Nanobody substitutions against a bacterial HEPN domain-containing protein

Target, a HEPN domain-containing protein: MGHHVFPQRPRRRHQNSVTSSEEAQALLAGAKKRLDYARSNHESEMYGPATSLAYYAVFYAAQAVIAHHRQSAKTHRGVQNLFWQLAVEGSDFPPETARIISTLETHRLKVDYTALIEVTKEDAAEAIHQAETFVKEVTAWFQRHRPT

Starting nanobody, numbered sequentially along the chain: QVQLVESGGGSVQAGGSLRLSCAASGYTSSIQMMGWFRQAPGKEREGVAALGRVVDFTYYADSVKGRFTVSLDNAKNTVYLQMNSLKPEDTALYYCAASRKFILFWERPERYDYWGQGTQVTVSA

The two are predicted to dock like this:
Amino acid sequence: MGHHVFPQRPRRRHQNSVTSSEEAQALLAGAKKRLDYARSNHESEMYGPATSLAYYAVFYAAQAVIAHHRQSAKTHRGVQNLFWQLAVEGSDFPPETARIISTLETHRLKVDYTALIEVTKEDAAEAIHQAETFVKEVTAWFQRHRPT
Amino acid sequence: QVQLVESGGGSVQAGGSLRLSCAASGYTSSIQMMGWFRQAPGKEREGVAALGRVVDFTYYADSVKGRFTVSLDNAKNTVYLQMNSLKPEDTALYYCAASRKFILFWERPERYDYWGQGTQVTVSA
């Protein structure tokens, strides 16, 4: 039986009682949780996993902005392109901070692809720092662009 | 334990080419990564290009992509930087650097263990 009473333009995509604002906030919370996991992995000297988790924090935060605009992307490149269009070209997100997405994805791919790479403590810390910068800017972006 | 010596710097007119060399000596089998940095007066040292010796990745700063090529001659323990279509903004002191570890953030000077003395490149308009 449905408790779901808000199918406004529901046919544009299926909504199981979740609005675009609720989806965006869940994705941003997921991003922050990935930062916590990345820090914990770094403390445990698991620098490869910490670097990958830092990227996924950025990926979730980028998707939060995309979901806010009621859009989605299926691929990592699609997320990068759509985020740039919506947040940088269409709004006031700083371009240098937006480039963190592609930087960390490139590093994740290298780390996940070859066992020959041993990620250093310093590189994992830098990846986490960049992810923190990105997630902080997404959070600030929502504060600047939310309805009152 | 590793020494790096740059050569090939000089003065050219805009649009010209130069080829820098960096010869490594000493315990060179420990080197996993080599790169080129540059520093213009009043600016911070910036990464230009880098390559791995074991893991075959190359890297370029956006400002030099398509104009500069980094390469390695393992037999001579020498890394090269071929610089084409030079611009006045390429004027800088160019440094060779090496690391005993592979570096993901290749453009960060503090990640590198060994440095050369630098070779000057001057590009006139």

All structures and binding effects here are model predictions, and experiments might show otherwise.

The first mutant combined F57Q in the nanobody's CDR2 with K101L and R108Y in CDR3, and the predicted effect on binding was detrimental. Neither it nor the starting design settled into a reliable position on the target, so there were no contacts to explain the difference. The starting design remained the current lead.

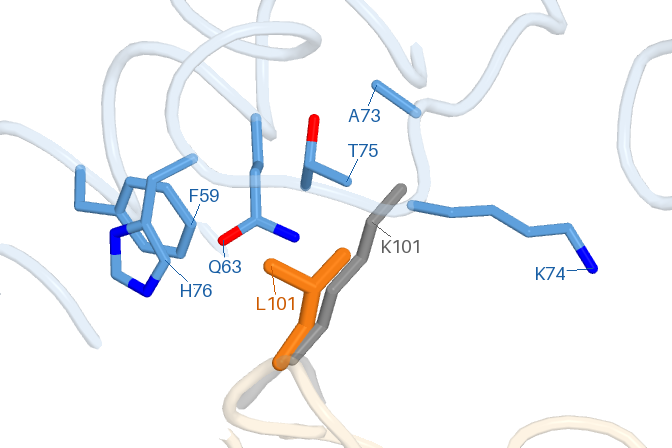
Nanobody K101L near target Q63, K74 and H76, with the old binder laid onto the new pose, the old side chain gray, the new one orange and target residues blue. These views use one predicted model apiece and draw its polar contacts as dashes; the description keeps to bonds found in a majority of the models.

The mutant carrying F102Y and R108Y, both in CDR3, was seemingly a stronger binder when modelled with the target. A defined pose emerged, in which Y102 packed against I117 in a target loop, while Y108 rested on the target's helical E126 and hydrogen-bonded to it. Tyrosine offers both a ring for packing and a hydroxyl for polar partners, which may have suited this mixed surface. The shares of the two substitutions could not be separated, and both entered the current lead.

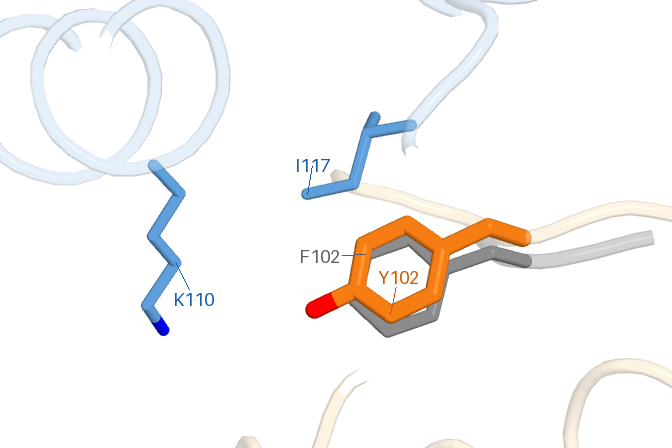
Nanobody F102Y with target K110 and I117.

There was reason to expect that Y102R with L104I made binding much weaker. In the current lead, Y102 covered target I117, and the nanobody's L104 nestled among target H107, V111, V119 and D123, with a backbone hydrogen bond to D123. The mutant had no dependable pose. A charge beside the hydrophobic I117 or a side chain branching closer to the backbone at 104 could each have spoiled the fit. Neither was kept.

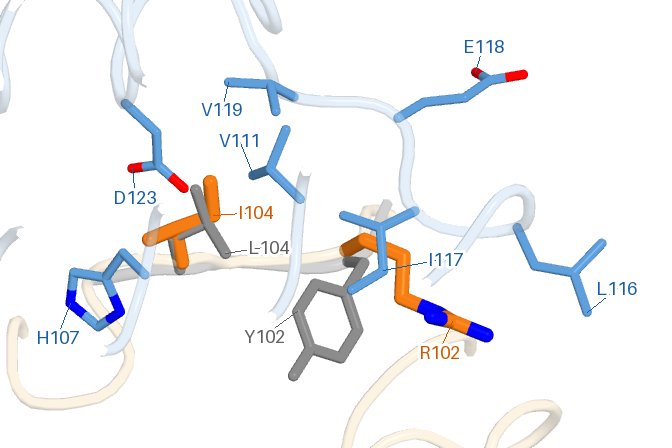
Nanobody L104I and Y102R with target H107, V111, I117, V119 and D123.

Owing to Y59D and L104A together, the modelled complex weakened sharply. Y59, in CDR2, had packed against target K110 and hydrogen-bonded to it, but the mutant could not be placed with confidence. Aspartate could in principle pair with that lysine, whereas alanine would leave much of the leucine's space empty. That made L104A the likelier cause, though it was not isolated, and the current lead stood.

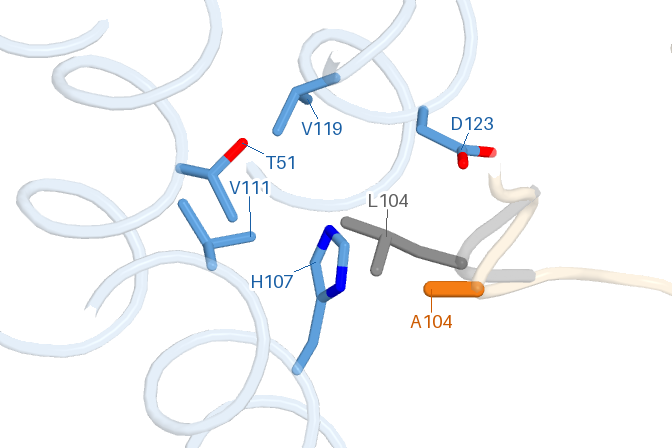
Nanobody L104A with target T51, H107, V111, V119 and D123.

On a quick pass, Y59R alone seemed to hurt predicted binding. The tyrosine's packing and hydrogen bond with target K110 gave way to a glancing contact between arginine and target T106. Nanobody D56 picked up a backbone hydrogen bond to K110, but nanobody K101 came off target T120. A positive charge was probably a poor neighbor for the lysine, and Y59 stayed.

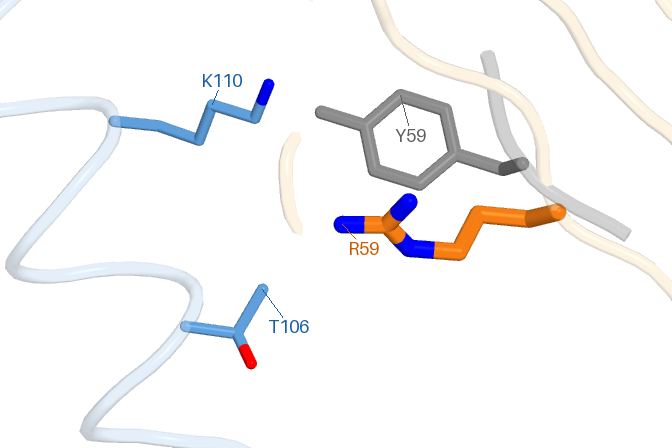
Nanobody Y59R with target T106 and K110.

Relative to the current lead, F105K in CDR3 made the predicted interaction far weaker. The phenylalanine had lain across target H107, D123, E126, A127 and Q130, all in helices, and with lysine no reliable pose remained. Despite the acidic residues there, the site apparently needed a broad ring more than a complementary charge. The substitution was dropped.

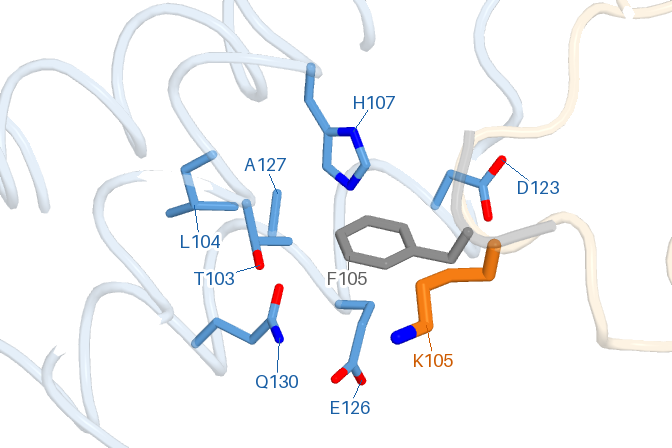
Nanobody F105K with target H107, D123, E126, A127 and Q130.

The computed effect of S99I, I103S and the reversion Y108R, all in CDR3, was unfavorable. Position 99 made no lasting target contact either way. S103 hydrogen-bonded to target D123, which isoleucine had only grazed, and R108 still packed on target E126, with a salt bridge replacing the tyrosine's hydrogen bond. Nanobody R111 also gained a hydrogen bond to the backbone of target E122. However, the nanobody's L104 lost its packing on D123, and its F105 lost that on target Q130. The added polar bonds did not yield a net gain, no single substitution could be blamed, and none was carried forward.

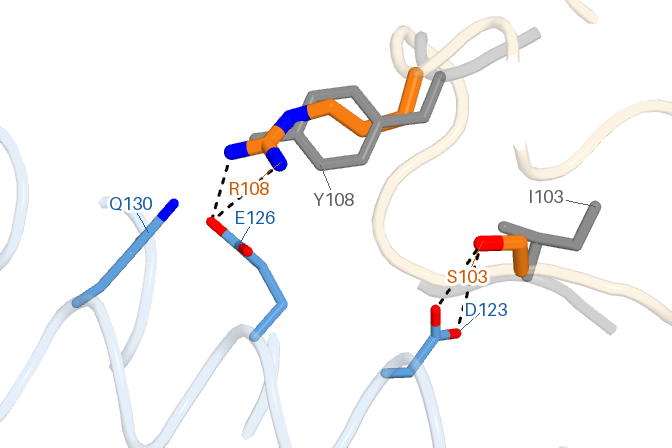
Nanobody Y108R and I103S with target D123, E126 and Q130.

Modelled with the target, the mutant bearing V55F, I103L and L104Q appeared to be a much weaker binder. V55, in CDR2, had packed against the target loop at T114, L116 and I117, while I103 contributed little. The mutant lacked a trustworthy pose. Phenylalanine may have crowded the loop, or a polar amide at 104 may have suited the target's valines poorly. The current lead was unchanged.

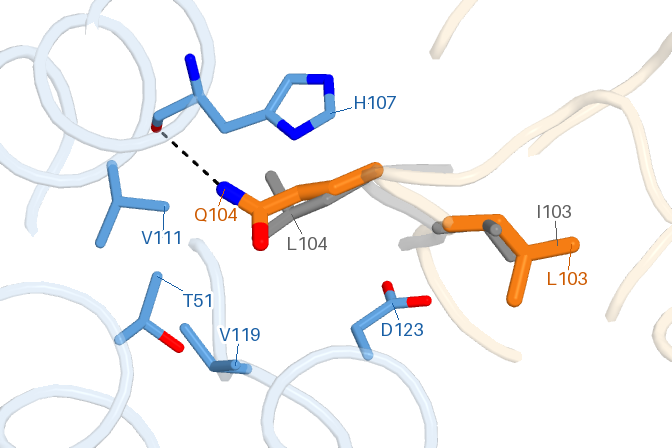
Nanobody L104Q and I103L with target T51, H107, V111, V119 and D123.

There were grounds to expect stronger binding from F105Y. The ring kept its packing on target H107, D123, E126, A127 and Q130, and the tyrosine added hydrogen bonds to Q130 and the backbone of A127. Nanobody R111 also bonded to the backbone of target E122. Unlike lysine, tyrosine preserved the aromatic face, and its hydroxyl evidently found partners at the edge of the patch. This mutant became the current lead.

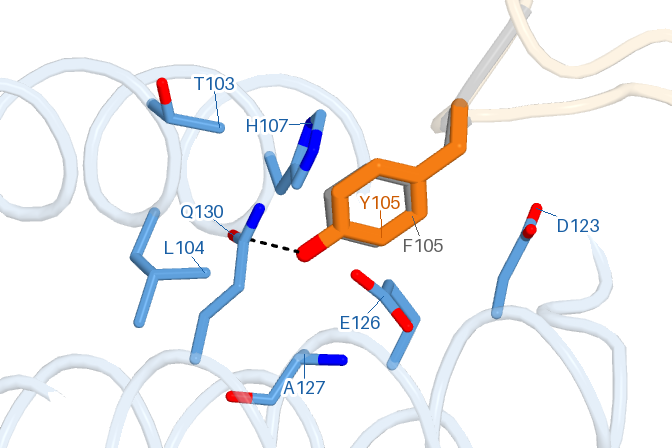
Nanobody F105Y with target H107, D123, E126, A127 and Q130.

With Y59L and L104K, the predicted complex weakened greatly. Y59 had bonded to target K110, and the nanobody's L104 had packed on target H107, V119 and D123, but the mutant found no convincing pose. Leucine at 59 could not offer the hydrogen bond, and lysine brought a charge into a partly hydrophobic site. Neither was retained. Every replacement of L104 so far had come with loss of the pose, although always alongside another substitution.

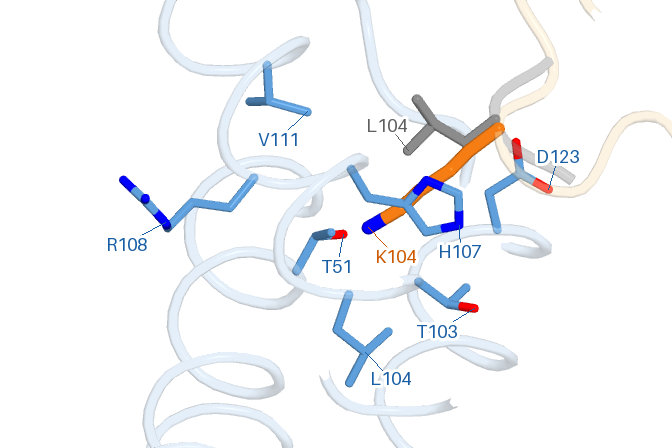
Nanobody L104K, laid onto the earlier design's pose, with target H107, V111 and D123.

Taken alone, I103S seemed to help predicted binding. Serine turned a marginal contact with target D123 into a hydrogen bond, and nanobody F57 gained packing on target T114. The nanobody's L104 and Y105 gave up packing on target D123 and A127, respectively. A small hydroxyl plausibly suited the carboxylate better than a hydrocarbon did, a benefit that the earlier combination with S99I and Y108R may have masked. I103S joined the current lead.

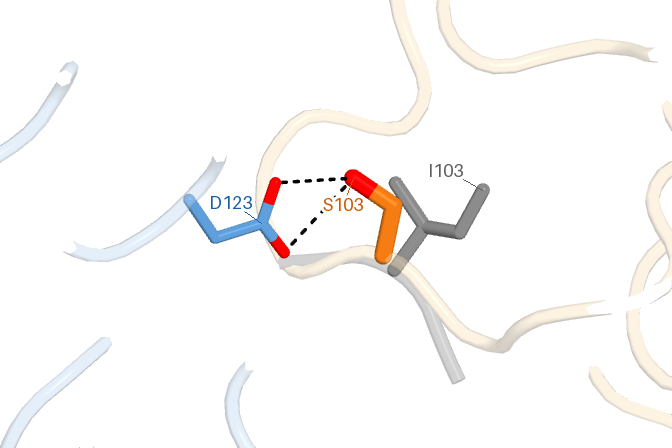
Nanobody I103S with target D123.

Compared with the current lead, F57D made the modelled interaction weaker. The phenylalanine had spanned target K110, T114 and I117, whereas aspartate made only a salt bridge with K110. The nanobody's L104 backbone and Y105 gained hydrogen bonds to target H107, and L104 packed on target D123 again, but nanobody K101 left target T120. The new contacts apparently did not repay the lost packing in this background, so F57 stayed.

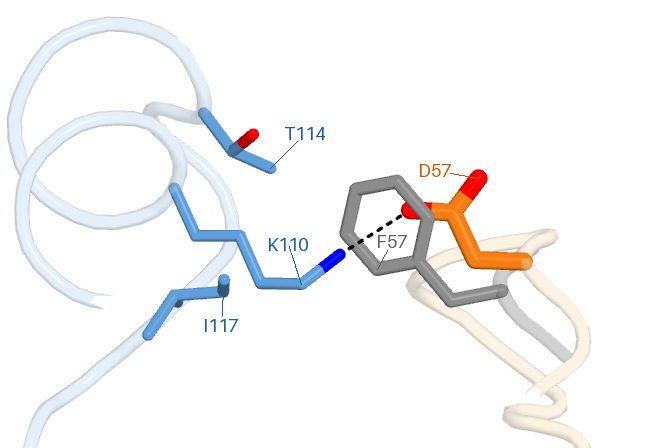
Nanobody F57D with target K110, T114 and I117.

The predicted effect of Y59F on binding was detrimental. The ring still packed against target K110, but the hydrogen bond disappeared with the hydroxyl. With no other contact changing, this suggested that a polar partner for the lysine mattered at position 59. The current lead kept its tyrosine.

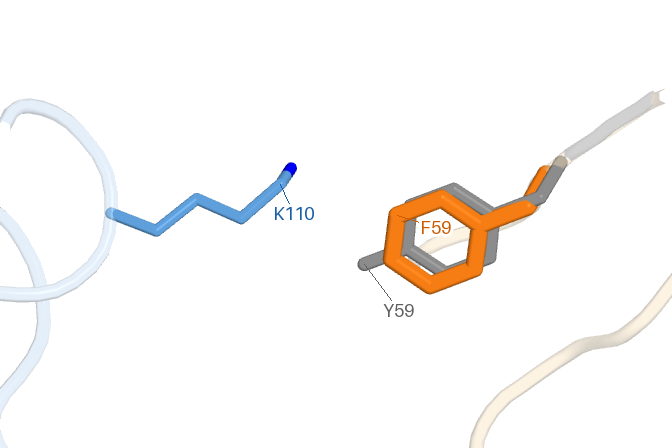
Nanobody Y59F with target K110.

The CDR2 mutant combining V54R, F57D and Y59H was, as modelled, a stronger binder. Position 54 only brushed target L116 before and after. D57 again traded aromatic packing for a salt bridge with target K110, while H59 made only slight contact with the lysine that Y59 had bonded. The backbone of the nanobody's L104 gained a hydrogen bond to target H107. These contacts did not readily explain the gain, since F57D alone had formed the same new bonds and fared worse. Its value apparently depended on the accompanying substitutions, and all three passed into the current lead.

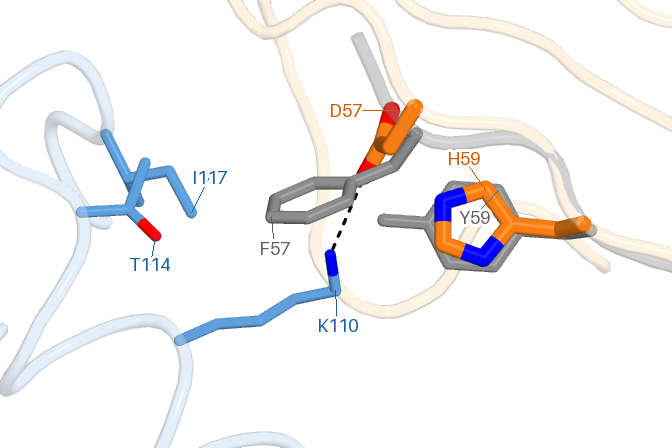
Nanobody F57D and Y59H with target K110, T114 and I117.

There was reason to expect that H59D made binding neither stronger nor weaker. Aspartate replaced the faint histidine contact with a salt bridge to target K110, and nanobody D57 gained packing on that lysine. Meanwhile, nanobody K101 lost target T120, and nanobody R111 lost its packing and hydrogen bond with target E122. Gains in CDR2 seemed to be offset by losses in CDR3, and H59 was retained.

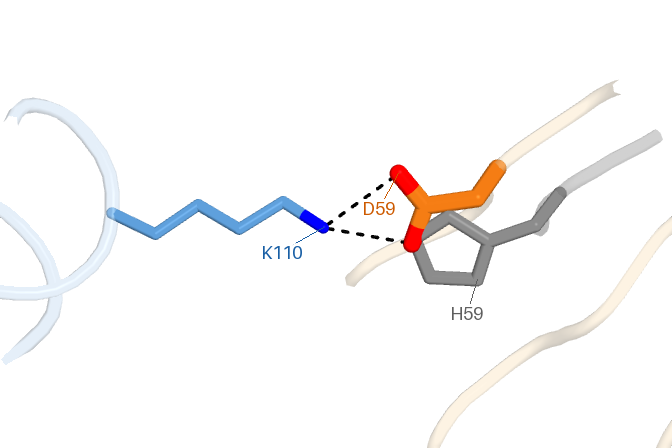
Nanobody H59D with target K110.

The best design overall carried V54R, F57D, Y59H, F102Y, I103S, F105Y and R108Y. It had a confidently modelled interface and was predicted to bind far better than the starting nanobody.

Final nanobody: QVQLVESGGGSVQAGGSLRLSCAASGYTSSIQMMGWFRQAPGKEREGVAALGRRVDDTHYADSVKGRFTVSLDNAKNTVYLQMNSLKPEDTALYYCAASRKYSLYWEYPERYDYWGQGTQVTVSA

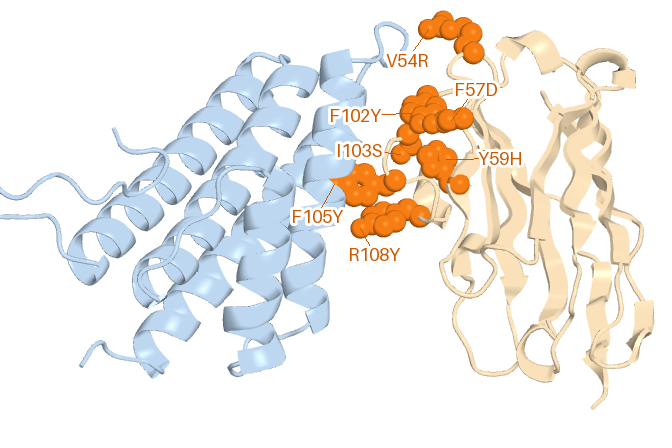
The whole final complex, with the target pale blue, the nanobody pale orange and side chains that differ from the start as orange spheres.

The predictions favored an interface carried mainly by CDR3. They favored leucine at nanobody position 104, packed against target H107, K110 and V119 with its backbone bonded to H107 and D123, and tyrosine at 105, lying across the helical surface and bonding to target A127 and Q130. A small hydroxyl at 103 suited target D123. The best design also placed Y108 on target E126, R111 against target E122 and D123, and K101 on target T120, while V55 and Y102 covered the hydrophobic target I117.

Near target K110, the predictions favored a polar or acidic partner from CDR2, though aspartate at 57 was part of a gain only together with R54 and H59, and a further acid at 59 added nothing overall. They argued against arginine or phenylalanine at 59, lysine in place of the ring at 105 and, on the evidence of combined substitutions only, replacing L104. New salt bridges did not guarantee a predicted gain, and the single substitutions that helped added hydrogen bonds while leaving most of the packing in place.